Biochemist: The target is an NYN domain-containing protein from a Gracilibacteria bacterium.

Target sequence: MKVLYIDSQNIHKALLEIGWKIDWKKFFDYSKEKYNIDEIKMFVGYLQKFEHFYKKLEAIGYKLIFKKASILPNGEVKGNVDIDICIESMKDFYENKLSQMYLASGDGDFNSLVDFFREKTIFGKVFIPNAKKSSKILRKSAGPHVIVLDSLRFFLE

Starting binder: RRDRPSSASEERERSAFQYLLQAAMQLVMRDLRRSREEGDEEGEEEAEKRIRELQELAQRFLQ

Predicted complex (target, then binder):
Amino acid sequence: MKVLYIDSQNIHKALLEIGWKIDWKKFFDYSKEKYNIDEIKMFVGYLQKFEHFYKKLEAIGYKLIFKKASILPNGEVKGNVDIDICIESMKDFYENKLSQMYLASGDGDFNSLVDFFREKTIFGKVFIPNAKKSSKILRKSAGPHVIVLDSLRFFLE
Amino acid sequence: RRDRPSSASEERERSAFQYLLQAAMQLVMRDLRRSREEGDEEGEEEAEKRIRELQELAQRFLQ
């Protein structure tokens, strides 16, 4: 299978800082049609107040993987999913499920994961927000295998 | 006959896995340290669970 792993908080936050919101239905359809991706796993910190939103994402076809989210006293949501993406993609690889691995994040903490799947010759692409909102080390690891979401704003907003 | 990987390709594969595992463990240890500093018991438990998952992956790969 071709699998896309989405760091949804990183993508959402970065695109908001650039000035737009991704339409997750349009992104789902784009990913399926352009890259023939079989499964799209979205990693999300679970908050009960967003249950309706999660149901809409699942109805589109996303496979949601929930991380336990912490709420700080000031109301901020704490947590990241970079380890969860690493563990899930490694499990999928060792269970012989992966023919290609796709990633959506600008986070430099994924550089070693990208290096790993490139060494296995099964890395597809990484969707980054744009150059400014992505790590240079991630982009170096990905080499030519980068897709810039901001360049696709007309289609994905 | 050897039961372990001995080709250059197999050695690079083992090294790439070990490097990835080491990088993932460093990220988990960062999360654990942060949780301890902030008194986040739930974050601490989650990091400990991930350490166990990474150790399990390491054992499966290195057999």

Structural biologist: All the structures and outcomes here are computed predictions, untested by experiment.

Biochemist: The first round is F61V, in the binder's second helix, where F61 rests against target Y94. What happens to affinity?

Structural biologist: Predicted affinity rises sharply, and this becomes the running best. V61 still meets Y94. Binder A16 gains contact with target F116 as binder F17 loses it, and binder R12 and E42 part from target E119 and K68, respectively. The smaller side chain may let the binder settle differently, though the contacts don't explain so large a gain.

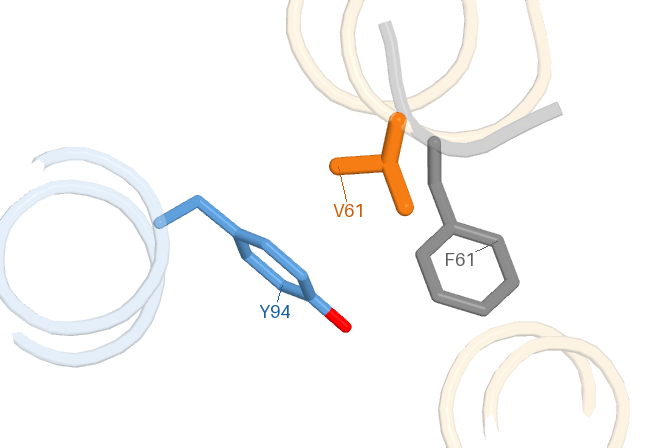
F61V beside target Y94, with the old side chain gray, the new one orange and target residues blue. In every panel, a dashed line is a polar contact in that particular model; the text counts only contacts that most of the models share.

Biochemist: In the first helix, binder E13 lies against target K120 and forms a salt bridge with it. With E13Y, would the binder hold on more firmly?

Structural biologist: No, far less firmly in the prediction, so E13 stays. The binder can't be placed reliably, leaving no new contacts to read. Losing the charge pair with K120 is a plausible cause.

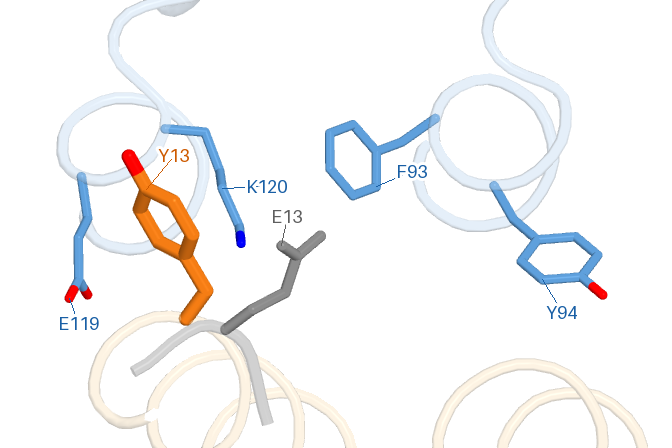
E13Y with target F93, Y94, E119 and K120.

Biochemist: Binder E46, in the second helix, touches target K67 and sits near the like-charged target D84. How would binding shift with E46F?

Structural biologist: It is predicted to weaken greatly, so the mutation is dropped. No dependable binding arrangement emerges. Phenylalanine would remove the repulsion from D84, but a bulky, nonpolar ring probably suits this charged patch poorly.

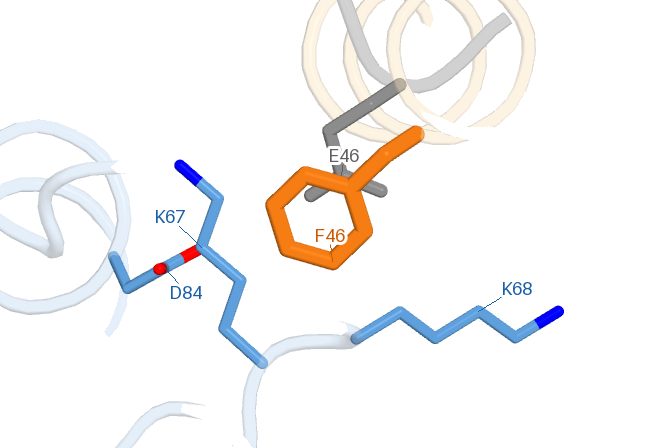
E46F with target K67, K68 and D84.

Biochemist: Back at binder E13, the partner of target K120, what is the expected outcome of E13L?

Structural biologist: Greatly diminished binding is expected, and again we keep E13. The binder's position on the target is uncertain. With both an aromatic and an aliphatic replacement faring badly, the negative charge is likely what matters.

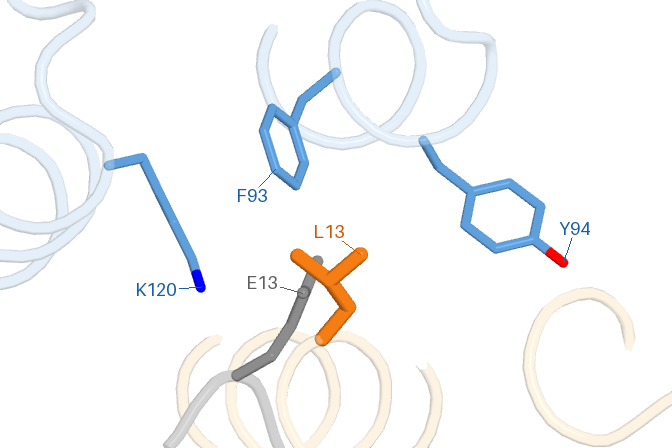
E13L with target F93, Y94 and K120.

Biochemist: Binder L20, in the first helix, nestles among target C86, M90, S112, L113 and F116. Is L20M stronger or weaker than the running best?

Structural biologist: Weaker, as modelled, so L20 remains. Methionine keeps M90, L113 and F116 but loses C86 and S112. Branched leucine seems to fill this largely hydrophobic hollow better than a slender, flexible chain.

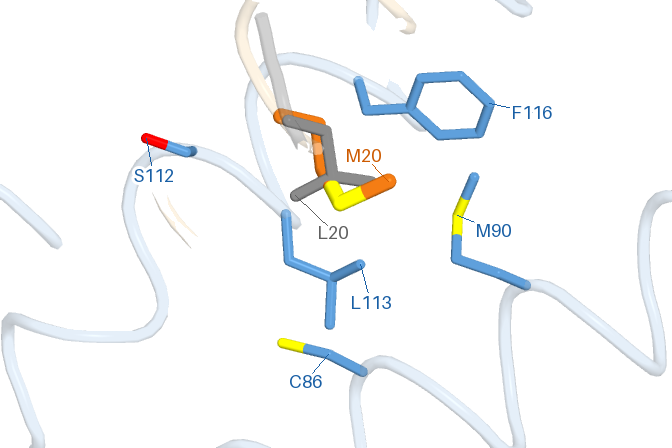
L20M with target C86, M90, S112, L113 and F116.

Biochemist: Binder R50, in the second helix, contacts target I83 and makes a salt bridge to target D84. Should R50H be avoided?

Structural biologist: No, it boosts predicted binding and is carried forward. H50 keeps I83, adds target I87 and hydrogen bonds to D84, while binder E46 gains a salt bridge to target K67. The compact ring may suit this boundary because it can lie against both isoleucines and still offer the aspartate a polar partner.

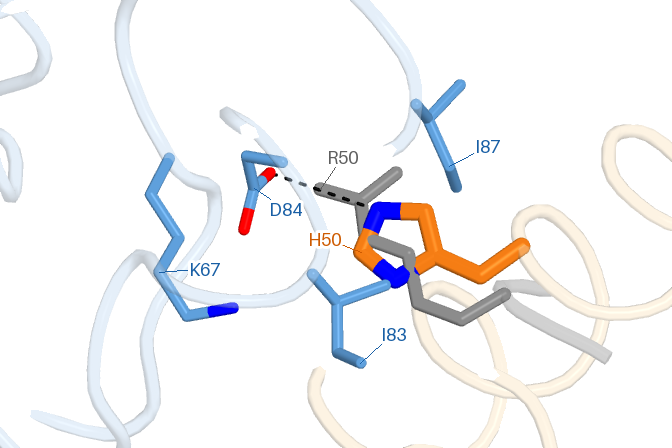
R50H with target K67, I83, D84 and I87.

Biochemist: Further along that helix, binder L57 leans on target M90. What does L57V do to affinity?

Structural biologist: Computed affinity falls, so the running best stands. Valine still reaches M90, but binder L20 loses touch with target C86. A shorter side chain may support the hydrophobic center less well, and valine is also less comfortable in a helix.

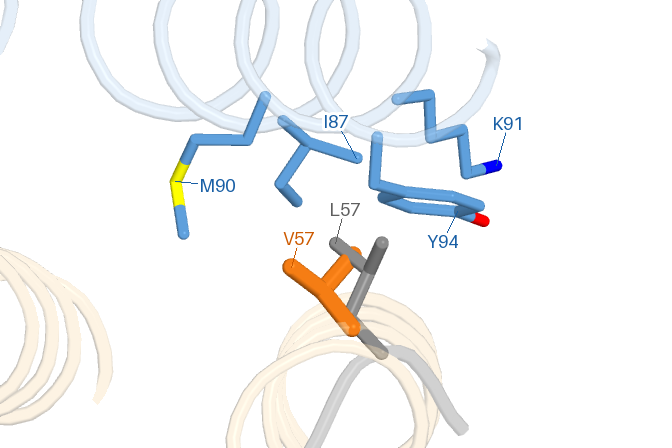
L57V with target I87, M90, K91 and Y94.

Biochemist: Binder R60, near the end of the second helix, forms a salt bridge with target E95. Would R60N give a firmer hold?

Structural biologist: No, the predicted hold is about as firm as before, and we retain R60. Asparagine makes no lasting contact with the target. That suggests the bridge adds little, as is common for charge pairs exposed to water.

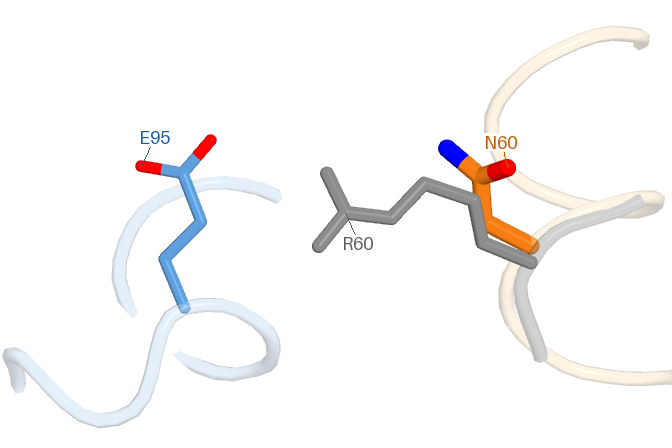
R60N with target E95.

Biochemist: Binder E46 now pairs with target K67 while remaining close to target D84. How would binding shift if the binder took on E46D?

Structural biologist: It is expected to strengthen, and D46 joins the running best. Both the K67 bridge and the nearby like charge persist, and binder H50 now also presses against D84. The shorter acid may hold the charge pair with less flexibility while letting the histidine settle.

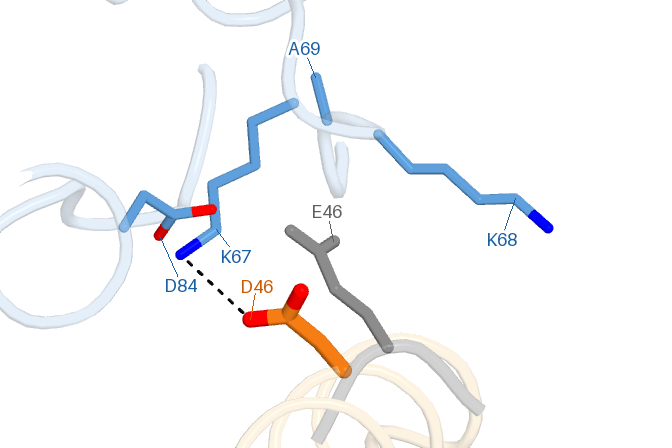
E46D with target K67, K68, A69 and D84.

Biochemist: Binder E37, late in the first helix, has no consistent partner on the target. What should we expect from E37R?

Structural biologist: Binding is predicted to be essentially unchanged, so the mutation isn't kept. Arginine finds no partner either, and the site is probably too far from the target for charge reversal to matter.

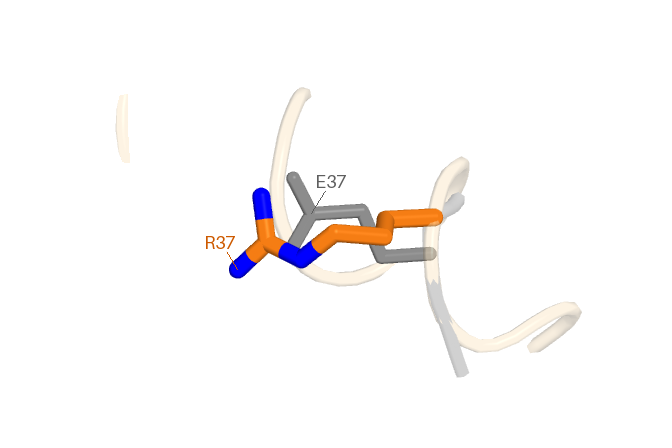
E37R, with no target residue near enough to be drawn.

Biochemist: Binder V28, in the first helix, sits against target I83. Is the V28E variant a stronger or weaker binder than the running best?

Structural biologist: Much weaker by prediction, so V28 stays. The complex is too uncertain to assign contacts. Pushing a carboxylate against isoleucine would probably strip water from the charge and offer nothing in return.

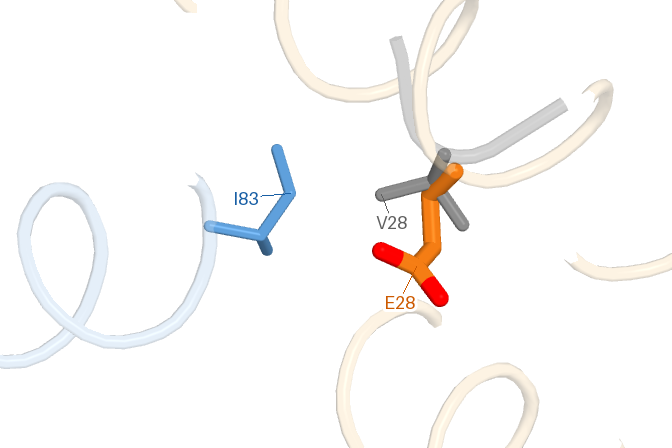
V28E with target I83.

Biochemist: Binder A16, also in the first helix, contacts target F116. Is A16S one to avoid?

Structural biologist: Not necessarily; it is predicted to be neutral, and the running best is unchanged. Serine only grazes target F116, E119 and K120. Swapping one small residue for another apparently costs little here.

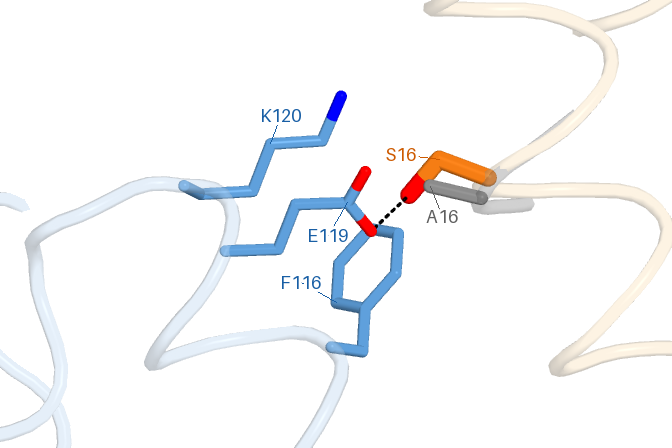
A16S with target F116, E119 and K120.

Biochemist: Midway along the first helix, binder A24 just brushes target I83 and C86. What happens to affinity with A24V?

Structural biologist: Modelled affinity rises, and V24 is kept. It takes over the contact with target C86 from binder L20. Binder F17 trades target Y94 for F93 and F116, and binder L21 reaches target M90. Valine's extra methyl groups likely fill space that alanine leaves open.

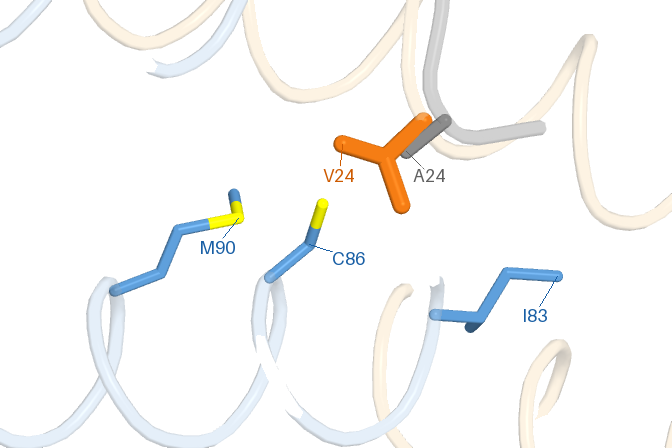
A24V with target I83, C86 and M90.

Biochemist: This round is A16E/L57F. Binder A16 touches target F116, and binder L57 now touches target M90 and K91. Would the pair make the binder hold on more firmly?

Structural biologist: Yes, more firmly according to the prediction, and both go forward. E16 forms a salt bridge with target K120, though it lies near the like-charged target E119. F57 keeps M90 and K91 and extends to target Y94 and E95. Binder F17 returns to target Y94 from F93 and F116, binder L21 leaves M90, and binder R60 comes near the positive K91. The broader ring, the new bridge or both could be responsible, since neither mutation is tried alone.

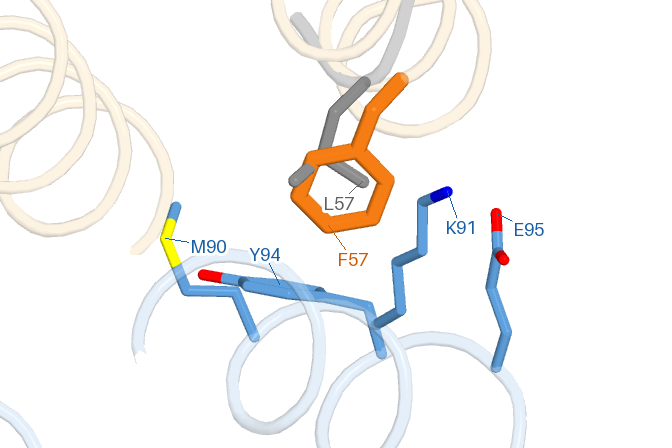
L57F with target M90, K91, Y94 and E95.

Biochemist: Binder F17, in the first helix, lies on target M90 and Y94, while binder H50 meets target I83, I87 and D84. How would F17L/H50R shift binding?

Structural biologist: It would weaken, the prediction says, so neither is adopted. L17 keeps Y94 but loses M90. R50 keeps I83 and forms a salt bridge to D84, but loses I87 and approaches the like-charged target K67. Binder L21 regains M90, and binder F57 loses target E95. The result fits the earlier preference for histidine at 50, but the smaller side chain at 17 may also contribute.

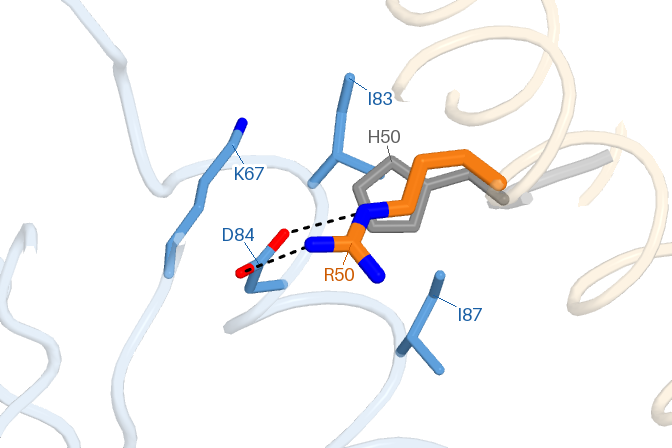
H50R with target K67, I83, D84 and I87.

Biochemist: Binder E10, early in the first helix, makes no regular contact with the target. What is the expected outcome of E10R?

Structural biologist: Computed binding is about the same, and E10 stays. Arginine doesn't engage the target either, so this position probably lies outside the interface.

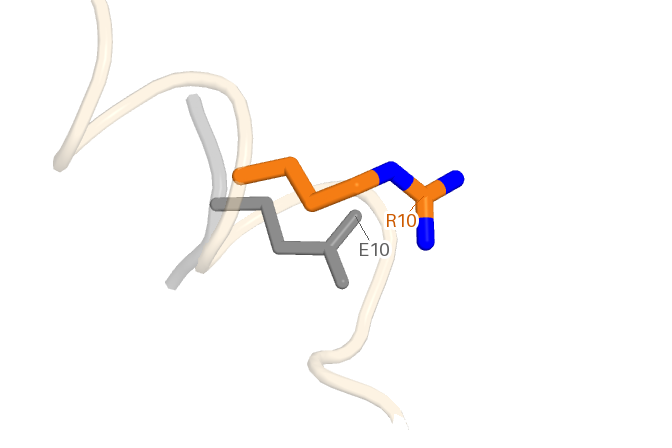
E10R, with no target residue close enough to show.

Biochemist: Which design comes out best overall?

Structural biologist: The one carrying A16E/A24V/E46D/R50H/L57F/F61V. It is predicted to bind far better than the starting binder, with a confidently modelled interface.

Its sequence is: RRDRPSSASEERERSEFQYLLQAVMQLVMRDLRRSREEGDEEGEEDAEKHIRELQEFAQRVLQ

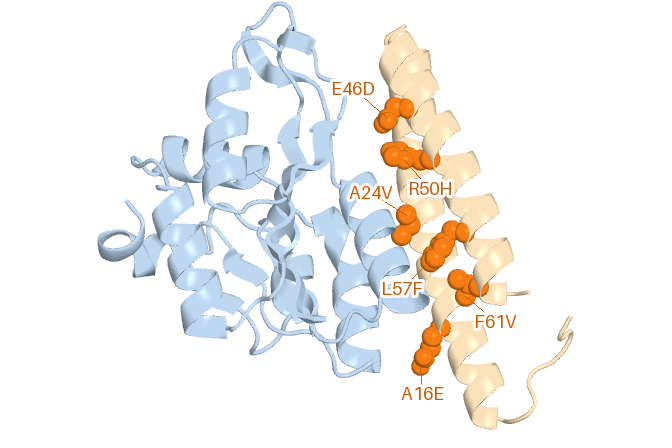
The whole final complex, with the target pale blue, the binder pale orange and side chains that differ from the start as orange spheres.

Biochemist: So what does this target want from a binder?

Structural biologist: The predictions favor a closely fitted hydrophobic face over target I83, C86, I87, M90, Y94, L113 and F116. The binder's first helix supplies F17, L20, V24, L27 and V28, and its second supplies L54, F57 and V61. Size and shape need tuning at each site: valine does better than alanine at 24 and far better than phenylalanine at 61, while leucine beats methionine at 20. Phenylalanine at 57 and glutamate at 16 are supported only as a pair.

Around that face, they favor polar partners for the target's charges. That means glutamate at binder 13, initially paired with target K120, a short acid at binder 46 for target K67, and histidine at binder 50, where target D84 borders the isoleucines. Binder R30, D40 and E53 also form salt bridges with target D109, K78 and K91, respectively, though no round tests their worth.

The predictions argue most strongly against replacing the acids at binder 13 or 46 with bulky uncharged residues, or putting an acid at 28 against target I83. Shrinking 57 to valine and combining F17L with H50R are also unfavorable. Reversing the charge at binder 10 or 37, or giving up the salt bridge at 60, makes little predicted difference.